The nanobody followed here covers a surface of nuclear transport factor 2 from Anaeramoeba flamelloides that is formed by helices near the protein's N terminus and a loop near its C terminus. Acidic side chains lie there among aliphatic and aromatic ones. The structures and outcomes described below are all computed predictions, and none has been checked by experiment.

Target sequence: MTDFEEIGKEFLSFYYDTFDNNREGLADLYQEESMLTYNGEQFKGQESILKKLTGLQFESIQHQLNDYQSHPSLQDSVLVSACGTIFIDKNENGINFSQVFLLAPVQGSNSYFIYNDIFSLNLN

Starting nanobody: DVQLVESGGGLVQPGGSLRLSCAASESIASIKFLAWYRQGPGEQRELVAVINRDNNTTYADSVKGRFTISRDNAKNMVYLLMSNLRPEDTAVYYCNRLLSRPWGQGTQVTVSS

Structure prediction before any mutation:
């Protein structure tokens, strides 16, 4: 497995585990230059993005990942694509989702942060 | 960049406990995410546990309730307390910043039945 494949897999595991168990723990993955589109609605910067994610109305959520892909991208970034199903409040009827992340290197560090985040529910 | 060195591995019987240590060359107080990973024989490296600056923790399902990650910013140390160890926990364990490279030497944990 190449570095970008390992980074993508590691990131998705951490992201969805943290999202499902303690969304506040995602804060430090986003920075001022980060942008989130959530079902067509745009948010920029760590504070705005976390306010959206922590403001989602449910008692429980579980992301079930069905497939993912990772590509190396410009300026040593990693493009990560994921799709799967979300189960809200333990409802047996899940909702399909797709999500794309662009992970950018943190300056002065050998680590990554979320530069772009595009989340879409697939309402069929 | 900070260097992280793993230690504390060894041979342990199933059901036993072991504490791994990760010594940092510089202050870890400002590091947002510190993590333990493991790689078993012929397997891909997997994320085991993460701790952030506020001591929020995240664990892989396979170790929840058995492993505890902690950080001691005063000593520049990260720990992994492993209890109720199983043969499938046998791996080389690595400490790193989340999503960071390169990897250290790691420390071998062997759970022998």
């Amino acid at each position: 497995m190449t570095d970008f494949e390992e980074i993508g897999k590691e990131f998705l595991s951490f992201y969805y585990d943290t999202f499902d168990n303690n969304r506040e723990g995602l804060a430090d993955l986003y920075q001022e230059e980060s942008m989130l589109t959530y079902n067509g609605e745009q948010f920029k910067g760590q504070e705005s993005i976390l306010k959206k994610l922590t403001g989602l109305q449910f008692e429980s959520i579980q992301h079930q990942l069905n497939d993912y892909q990772s590509h190396p991208s410009l300026q040593d970034s990693v493009l990560v694509s994921a799709c799967g199903t979300i189960f809200i409040d333990k409802n047996e009827n899940g909702i399909n989702f797709s999500q794309v992340f662009l992970l950018a290197p943190v300056q002065g560090s050998n680590s990554y942060f979320i530069y772009n985040d595009i989340f879409s529910l697939n309402l069929n | 960049d900070v260097q992280l060195v793993e230690s504390g591995g060894g041979l342990v019987q199933p059901g036993g406990s072991l504490r791994l240590s990760c010594a940092a060359s510089e202050s870890i107080a400002s590091i947002k995410f510190l993590a333990w990973y493991r790689q078993g024989p012929g397997e891909q490296r997997e994320l085991v546990a993460v701790i952030n600056r506020d001591n929020n923790t995240t664990y892989a399902d396979s170790v929840k309730g058995r492993f505890t990650i902690s950080r001691d910013n005063a000593k520049n140390m990260v720990y992994l307390l492993m209890s109720n160890l199983r043969p499938e926990d046998t791996a080389v364990y690595y400490c790193n910043r989340l999503l960071s490279r390169p990897w250290g030497q790691g420390t071998q944990v062997t759970v022998s039945s």

Residues are numbered sequentially along each chain, without an antibody numbering scheme. At the start, the binder's CDR3 lies against the target's first helix, from Asp3 to Phe14, and the loop carrying Asn110 and Ser111. CDR1 and CDR2 meet the stretch from Phe14 to Leu29. Each variant is compared with its parent, the best design up to that point.

Changing arginine 101 to proline, in CDR3, is predicted to be a large step back from the parent. Arg101 forms salt bridges with the target's Asp3, Glu6 and Glu10, rests against Ile7, and hydrogen-bonds through its backbone to Asn110. Proline has neither a positive charge nor a backbone NH, and it restricts the shape of the loop. Any of these could explain why the variant cannot be placed reliably on the target. Arg101 stays.

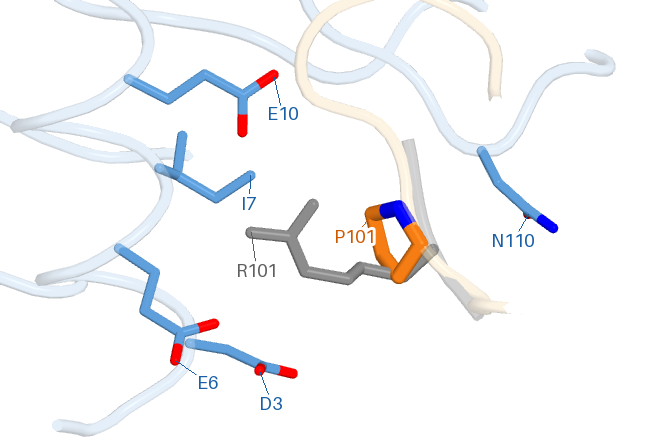
Arginine 101 to proline, laid onto the parent's pose, with the old side chain in gray, the new one in orange and the target's Asp3, Glu6, Ile7, Glu10 and Asn110 in blue. These views use one predicted model apiece and draw its polar contacts as dashes; the discussion ignores those that don't recur across predictions.

Should the binder carry asparagine 56 to leucine in CDR2 together with leucine 99 to tyrosine in CDR3, its affinity is expected to fall steeply. Asn56 only grazes the target's Asn22, whereas Leu99 nestles among Ile7, Glu10, Phe11 and Tyr112 and makes a backbone hydrogen bond to Glu10. No dependable binding mode emerges for the variant. A bulky phenol may not fit the space leucine fills, but the two substitutions cannot be judged separately, and both are dropped.

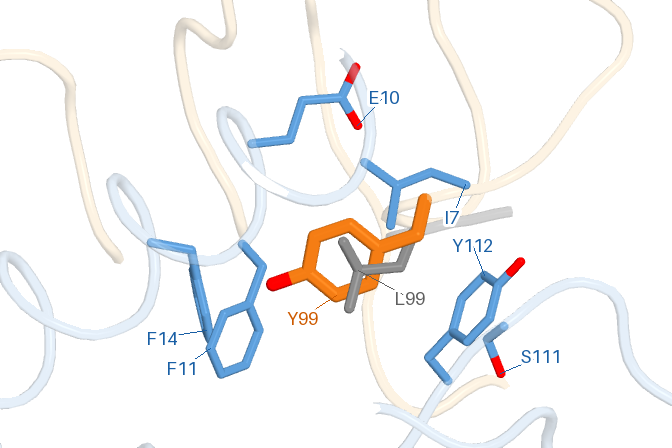
Leucine 99 to tyrosine, with the target's Ile7, Glu10, Phe11, Phe14 and Tyr112.

Lysine 32 to proline, in CDR1, is classed as affinity-enhancing in the prediction. Both side chains lie against the target's Asp28. Elsewhere, the target's Asp17 loses its contact with the binder's Thr58 and is no longer close to the like charge of the binder's Asp61. Relief of that repulsion may help, as may a stiffer CDR1, though the contacts at position 32 do not explain the gain. Pro32 is carried forward.

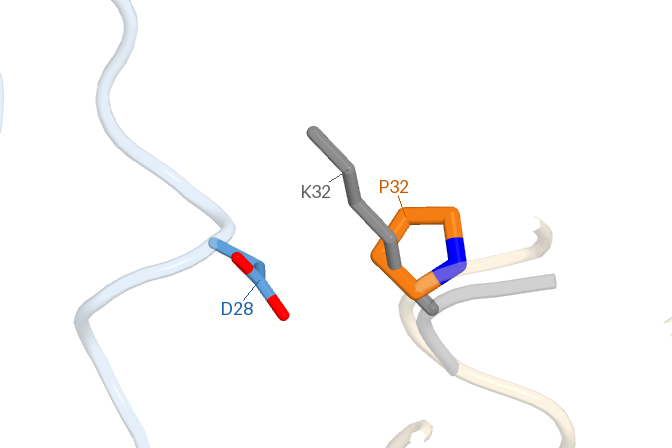
Lysine 32 to proline, beside the target's Asp28.

With arginine 53 to glutamine, in CDR2, predicted binding is essentially unchanged. Arg53 forms a salt bridge with the target's Asp28, which the neutral glutamine hardly reaches. The bridge therefore seems to contribute little, as is common when water competes for both charges. With nothing gained, the parent keeps Arg53.

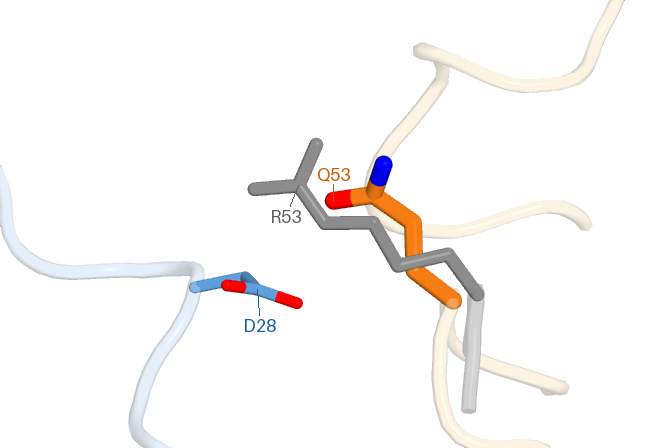
Arginine 53 to glutamine, beside the target's Asp28.

Pairing proline 32 to alanine in CDR1 with threonine 58 to serine in CDR2 gives a computed regression from the parent. Alanine still lies against the target's Asp28. Thr58 lightly touches Phe14 and Thr18, and serine, a methyl group smaller, keeps only the touch on Phe14. A more flexible CDR1 or thinner packing at position 58 could be responsible, and neither substitution is kept.

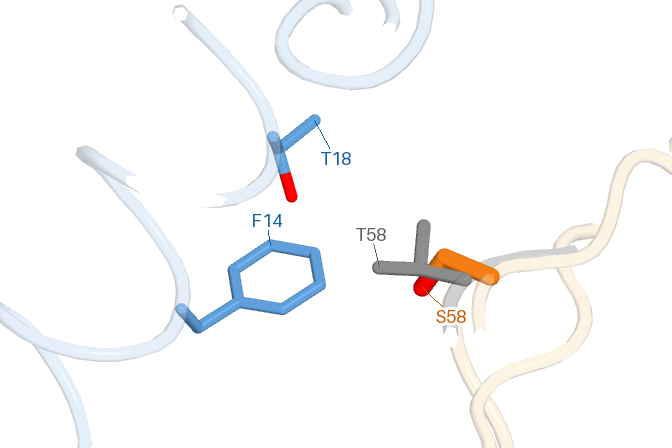
Threonine 58 to serine, near the target's Phe14 and Thr18.

If leucine 98 in CDR3 is changed to valine, affinity is predicted to drop sharply. Leu98 sits against the ring of the target's Phe14, while its backbone hydrogen-bonds to Ser111. With valine, the position of the nanobody on the target becomes uncertain. Valine is hydrophobic too, but it is shorter and branches next to the backbone, so it may fail to reach the ring. The parent stands.

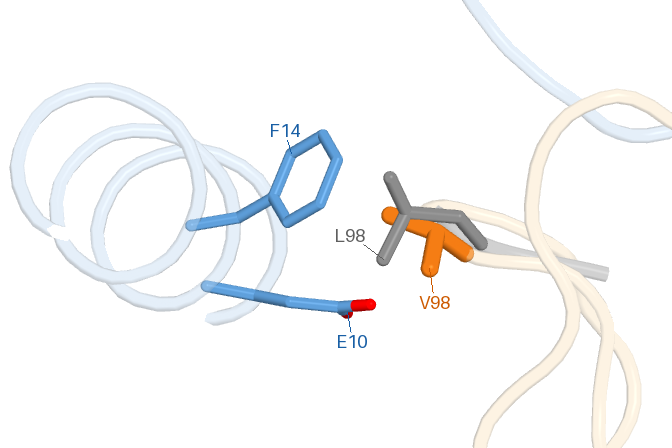
Leucine 98 to valine, with the target's Glu10 and Phe14.

Leucine 99 to histidine, in CDR3, falls in the strongly affinity-reducing class as modelled. The leucine's contacts with the target's Ile7, Glu10, Phe11 and Tyr112 give way to a complex with no trustworthy arrangement. A flat, polar imidazole probably suits this largely nonpolar niche poorly, since its nitrogens need hydrogen-bonding partners when buried. Leu99 remains.

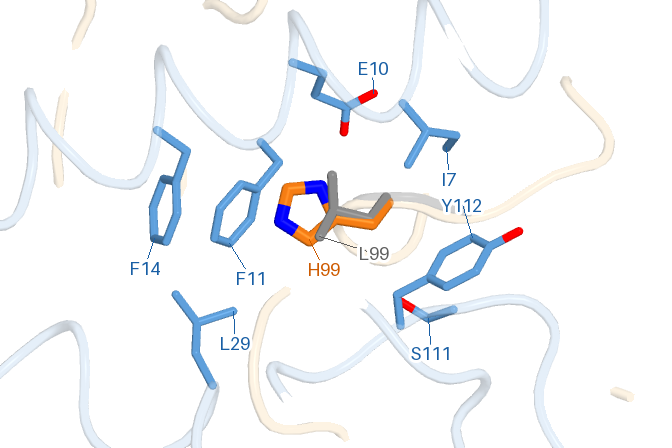
Leucine 99 to histidine, laid onto the parent's pose, with the target's Ile7, Glu10, Phe11 and Tyr112.

For asparagine 56 to glutamate in CDR2 combined with serine 100 to glycine in CDR3, the prediction is improved binding. Where Asn56 only brushed the target's Asn22, the longer glutamate forms a hydrogen bond. Glycine gives up the serine's hydrogen bond to the Asn110 backbone and most of its contact with Ser111, and the binder's Arg97 loses a hydrogen bond to Ser109. The new bond may outweigh these losses, or glycine may let CDR3 settle more comfortably. The credit belongs to the pair, and both enter the parent.

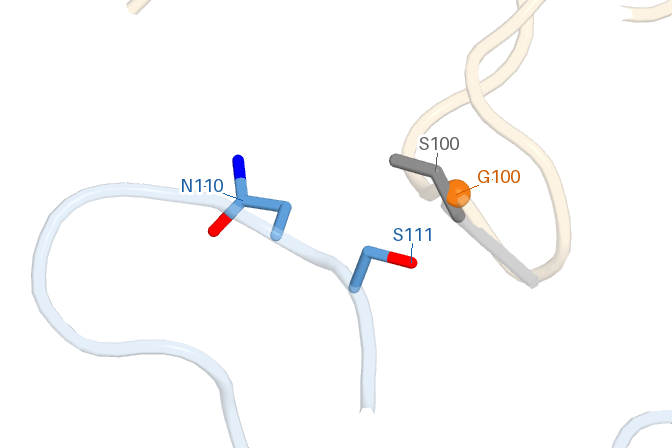
Serine 100 to glycine, beside the target's Asn110 and Ser111.

Phenylalanine 33 to tyrosine, in CDR1, is a predicted improvement on the parent. The ring keeps its contacts with the target's Phe14, Asp28 and Leu29, and the added hydroxyl brings hydrogen bonds to the backbone of Gly25 and Asp28. Tyrosine often pays off in this way where a hydrophobic patch borders accessible backbone, because it adds a polar anchor without giving up the ring. Tyr33 is adopted.

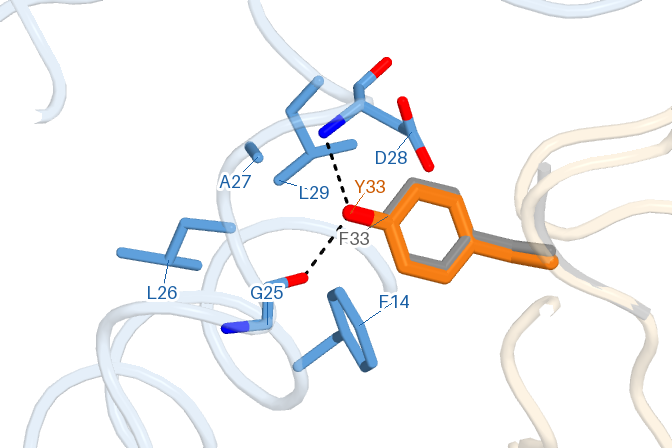
Phenylalanine 33 to tyrosine, with the target's Phe14, Gly25, Asp28 and Leu29.

Should the same position go from tyrosine 33 to asparagine, affinity is expected to fall a long way. Asparagine makes only glancing contact with the target's Phe14 and Asp28, and loses both Leu29 and the backbone hydrogen bonds. Further off, the binder's Leu99 loses its hydrogen bond to Glu10, and Thr58 loses a contact with Asp17 that it had regained. A polar group is apparently of little use here without the bulk and reach of the ring, so Tyr33 stays.

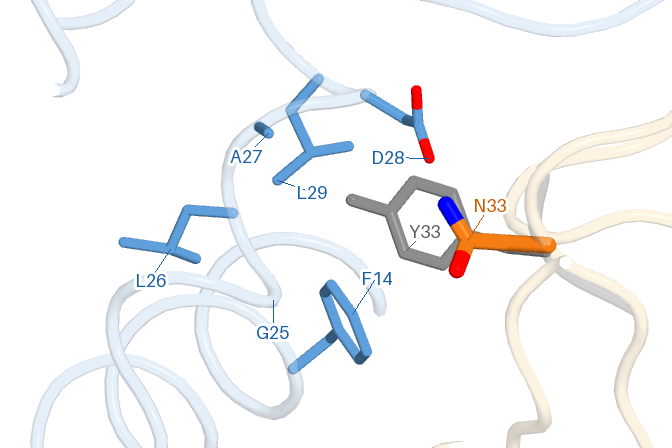
Tyrosine 33 to asparagine, with the target's Phe14, Gly25, Asp28 and Leu29.

Leucine 98 to asparagine, in CDR3, is computed to be severely affinity-reducing. Asparagine is close to leucine in shape, but it would present a polar amide to the target's Phe14, and the variant finds no convincing way to sit on the target. Taken with the valine result, this suggests that the position needs both length and a nonpolar surface. The substitution is discarded.

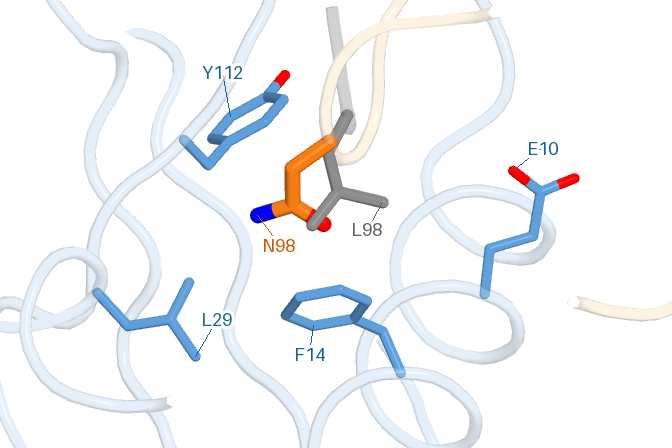
Leucine 98 to asparagine, with the target's Glu10, Phe14, Leu29 and Tyr112.

With glutamate 56 to arginine, in CDR2, modelled binding is weaker than the parent's. Arginine keeps the hydrogen bond to the target's Asn22 and also lies against Glu24, forming a salt bridge. The binder's Tyr33 even gains a hydrogen bond to the Leu29 backbone. These contacts do not account for the loss, a reminder that adding interactions need not improve a design. Glu56 is retained.

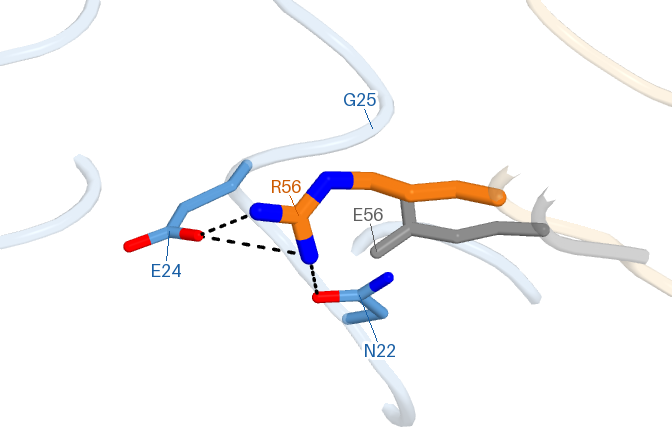
Glutamate 56 to arginine, with the target's Asn22, Glu24 and Gly25.

Glycine 100 to aspartate, in CDR3, is a major setback in the prediction. Glycine skims the target's Glu10, Asn110 and Ser111, while aspartate presses against Asn110. The binder's Arg101 loses its contact and salt bridge with Asp3, and Arg97 loses a contact with Ser111. Serine was accommodated here in earlier parents, so having a side chain is probably not the whole problem. More likely, a negative charge near the acidic helix disturbs the loop. Gly100 stays.

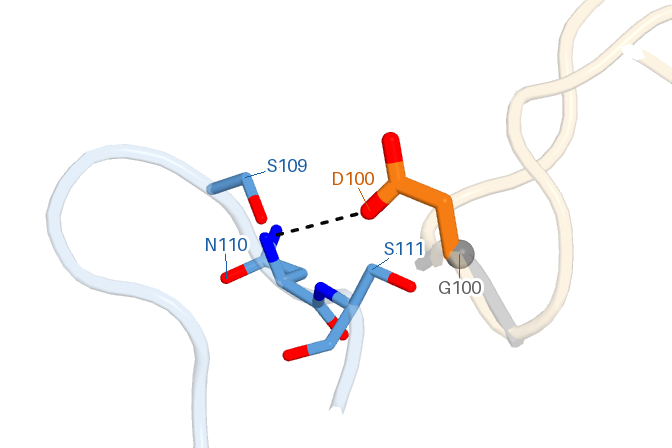
Glycine 100 to aspartate, beside the target's Ser109, Asn110 and Ser111.

If CDR3 carries both leucine 99 to tyrosine and arginine 101 to serine, affinity is predicted to fall heavily. Tyrosine puts a larger residue into the niche by the target's Ile7, Phe11 and Tyr112, while serine cannot make the parent's salt bridges to Asp3 and Glu10. The resulting complex is too uncertain to interpret. Either substitution might be enough to cause this, and the parent keeps both of its residues.

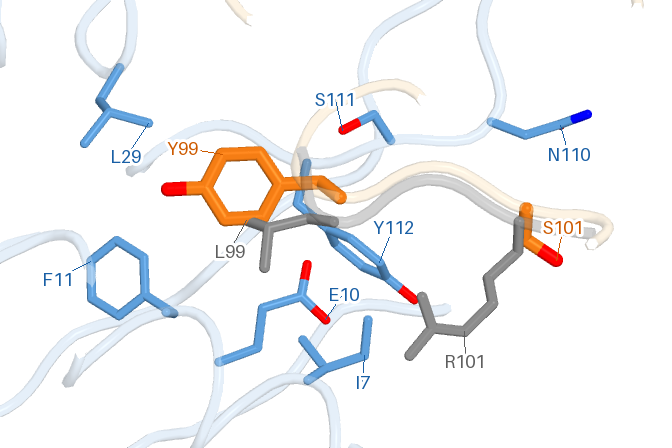
Leucine 99 to tyrosine and arginine 101 to serine, laid onto the parent's pose, with the target's Ile7, Glu10, Phe11, Asn110 and Tyr112.

Leucine 98 to phenylalanine, in CDR3, is predicted to be affinity-enhancing. Phenylalanine keeps the contact with the target's Phe14 and the backbone hydrogen bond to Ser111, and extends to Glu10 and Leu29. The binder's Tyr33 gains a hydrogen bond to the Leu29 backbone and Thr58 settles against Phe14, although Leu99 loses its backbone bond to Glu10. The larger ring seems to fill space that leucine left empty, which fits the poor showing of valine and asparagine. Phe98 joins the parent.

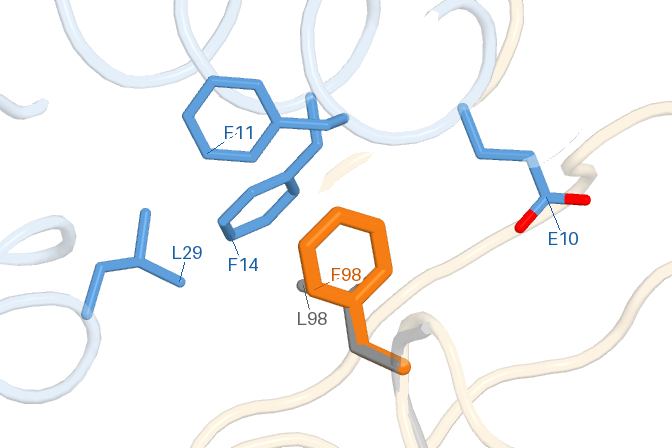
Leucine 98 to phenylalanine, with the target's Glu10, Phe11, Phe14 and Leu29.

For arginine 97 to histidine, at the start of CDR3, the computed result is weakened binding. Arg97 rests against the target's Ser109, whereas histidine makes only faint contact with Ser109, Asn110 and Ser111. The binder's Asp1 also loses its hydrogen bond to Asn110, and Arg101 comes away from Ile7. The long arginine may help seat the nanobody against this loop, and it is kept.

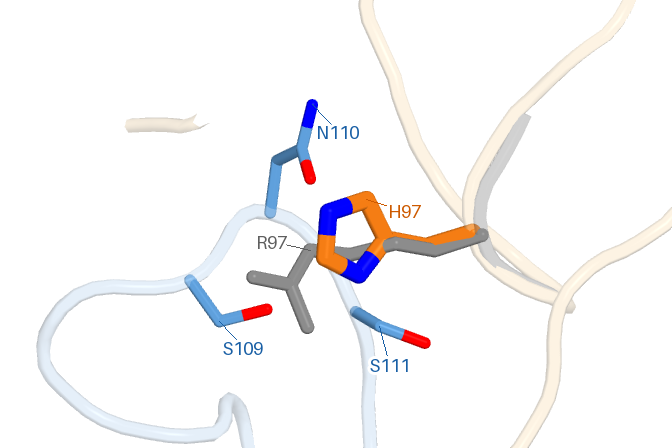
Arginine 97 to histidine, beside the target's Ser109, Asn110 and Ser111.

Leucine 99 to valine, in CDR3, is modelled as a large regression from the parent. Valine touches the same target residues as leucine, namely Ile7, Glu10, Phe11 and Tyr112, so the identity of the neighbors offers no explanation. The shorter side chain may fill the niche less completely. Together with the histidine result, this points to a need for the right shape as well as nonpolar character. Leu99 stays.

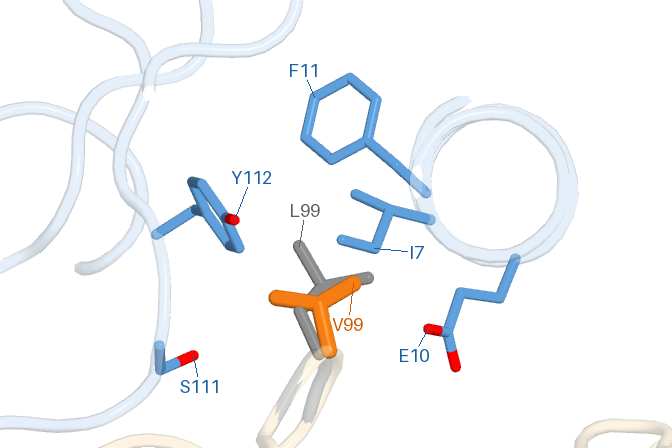
Leucine 99 to valine, with the target's Ile7, Glu10, Phe11 and Tyr112.

Should the binder carry tyrosine 59 to phenylalanine in CDR2 along with phenylalanine 98 to arginine in CDR3, its predicted affinity falls steeply. Tyr59 has only a marginal contact with the target's Asp17, while Phe98 lies against Glu10, Phe14 and Leu29. The variant has no reliable placement. Putting a charge into this hydrophobic contact is the likelier cause, even with Glu10 nearby, but the pair does not prove it. Neither substitution is kept.

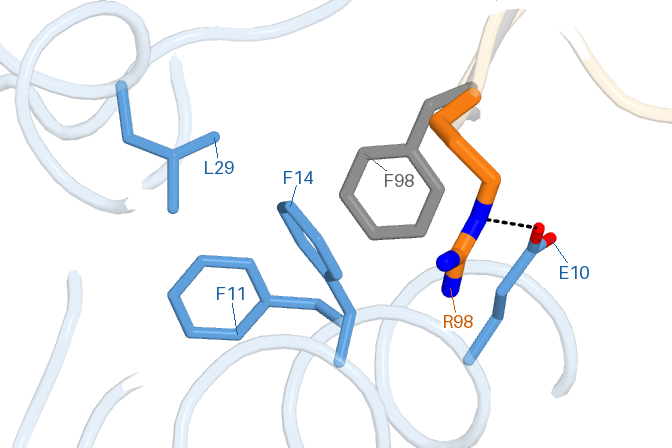
Phenylalanine 98 to arginine, with the target's Glu10, Phe11, Phe14 and Leu29.

The best design overall carries lysine 32 to proline, phenylalanine 33 to tyrosine, asparagine 56 to glutamate, leucine 98 to phenylalanine and serine 100 to glycine. It is predicted to bind far better than the starting nanobody, and its interface is modelled with confidence.

Final nanobody: DVQLVESGGGLVQPGGSLRLSCAASESIASIPYLAWYRQGPGEQRELVAVINRDNETTYADSVKGRFTISRDNAKNMVYLLMSNLRPEDTAVYYCNRFLGRPWGQGTQVTVSS

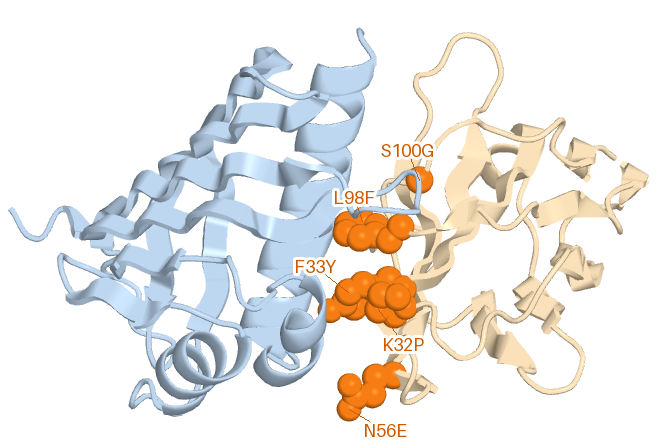
The whole final complex, with the target in pale blue, the binder in pale orange and the side chains that differ from the start as orange spheres.

Against this target, the predictions favor a hydrophobic core built around the target's Phe14 and Leu29. The binder covers them best with phenylalanine at position 98 and tyrosine at 33, whose hydroxyl also reaches the target's backbone. Position 99 favors leucine in the niche by Ile7, Phe11 and Tyr112, and arginine at 101 answers the acidic Asp3, Glu6 and Glu10 while its backbone bonds to Asn110. Around this core, the predictions favor proline at 32, arginine at 97, and glutamate at 56 together with glycine at 100, whereas position 53 accepts glutamine as readily as arginine. They disfavor small polar residues at 33 and 98, valine at 98 or 99, histidine at 97 or 99, aspartate at 100, proline at 101 and arginine at 56. Outside the acidic patch held by Arg101, close nonpolar fit and well-placed hydrogen bonds appear to matter more than extra salt bridges.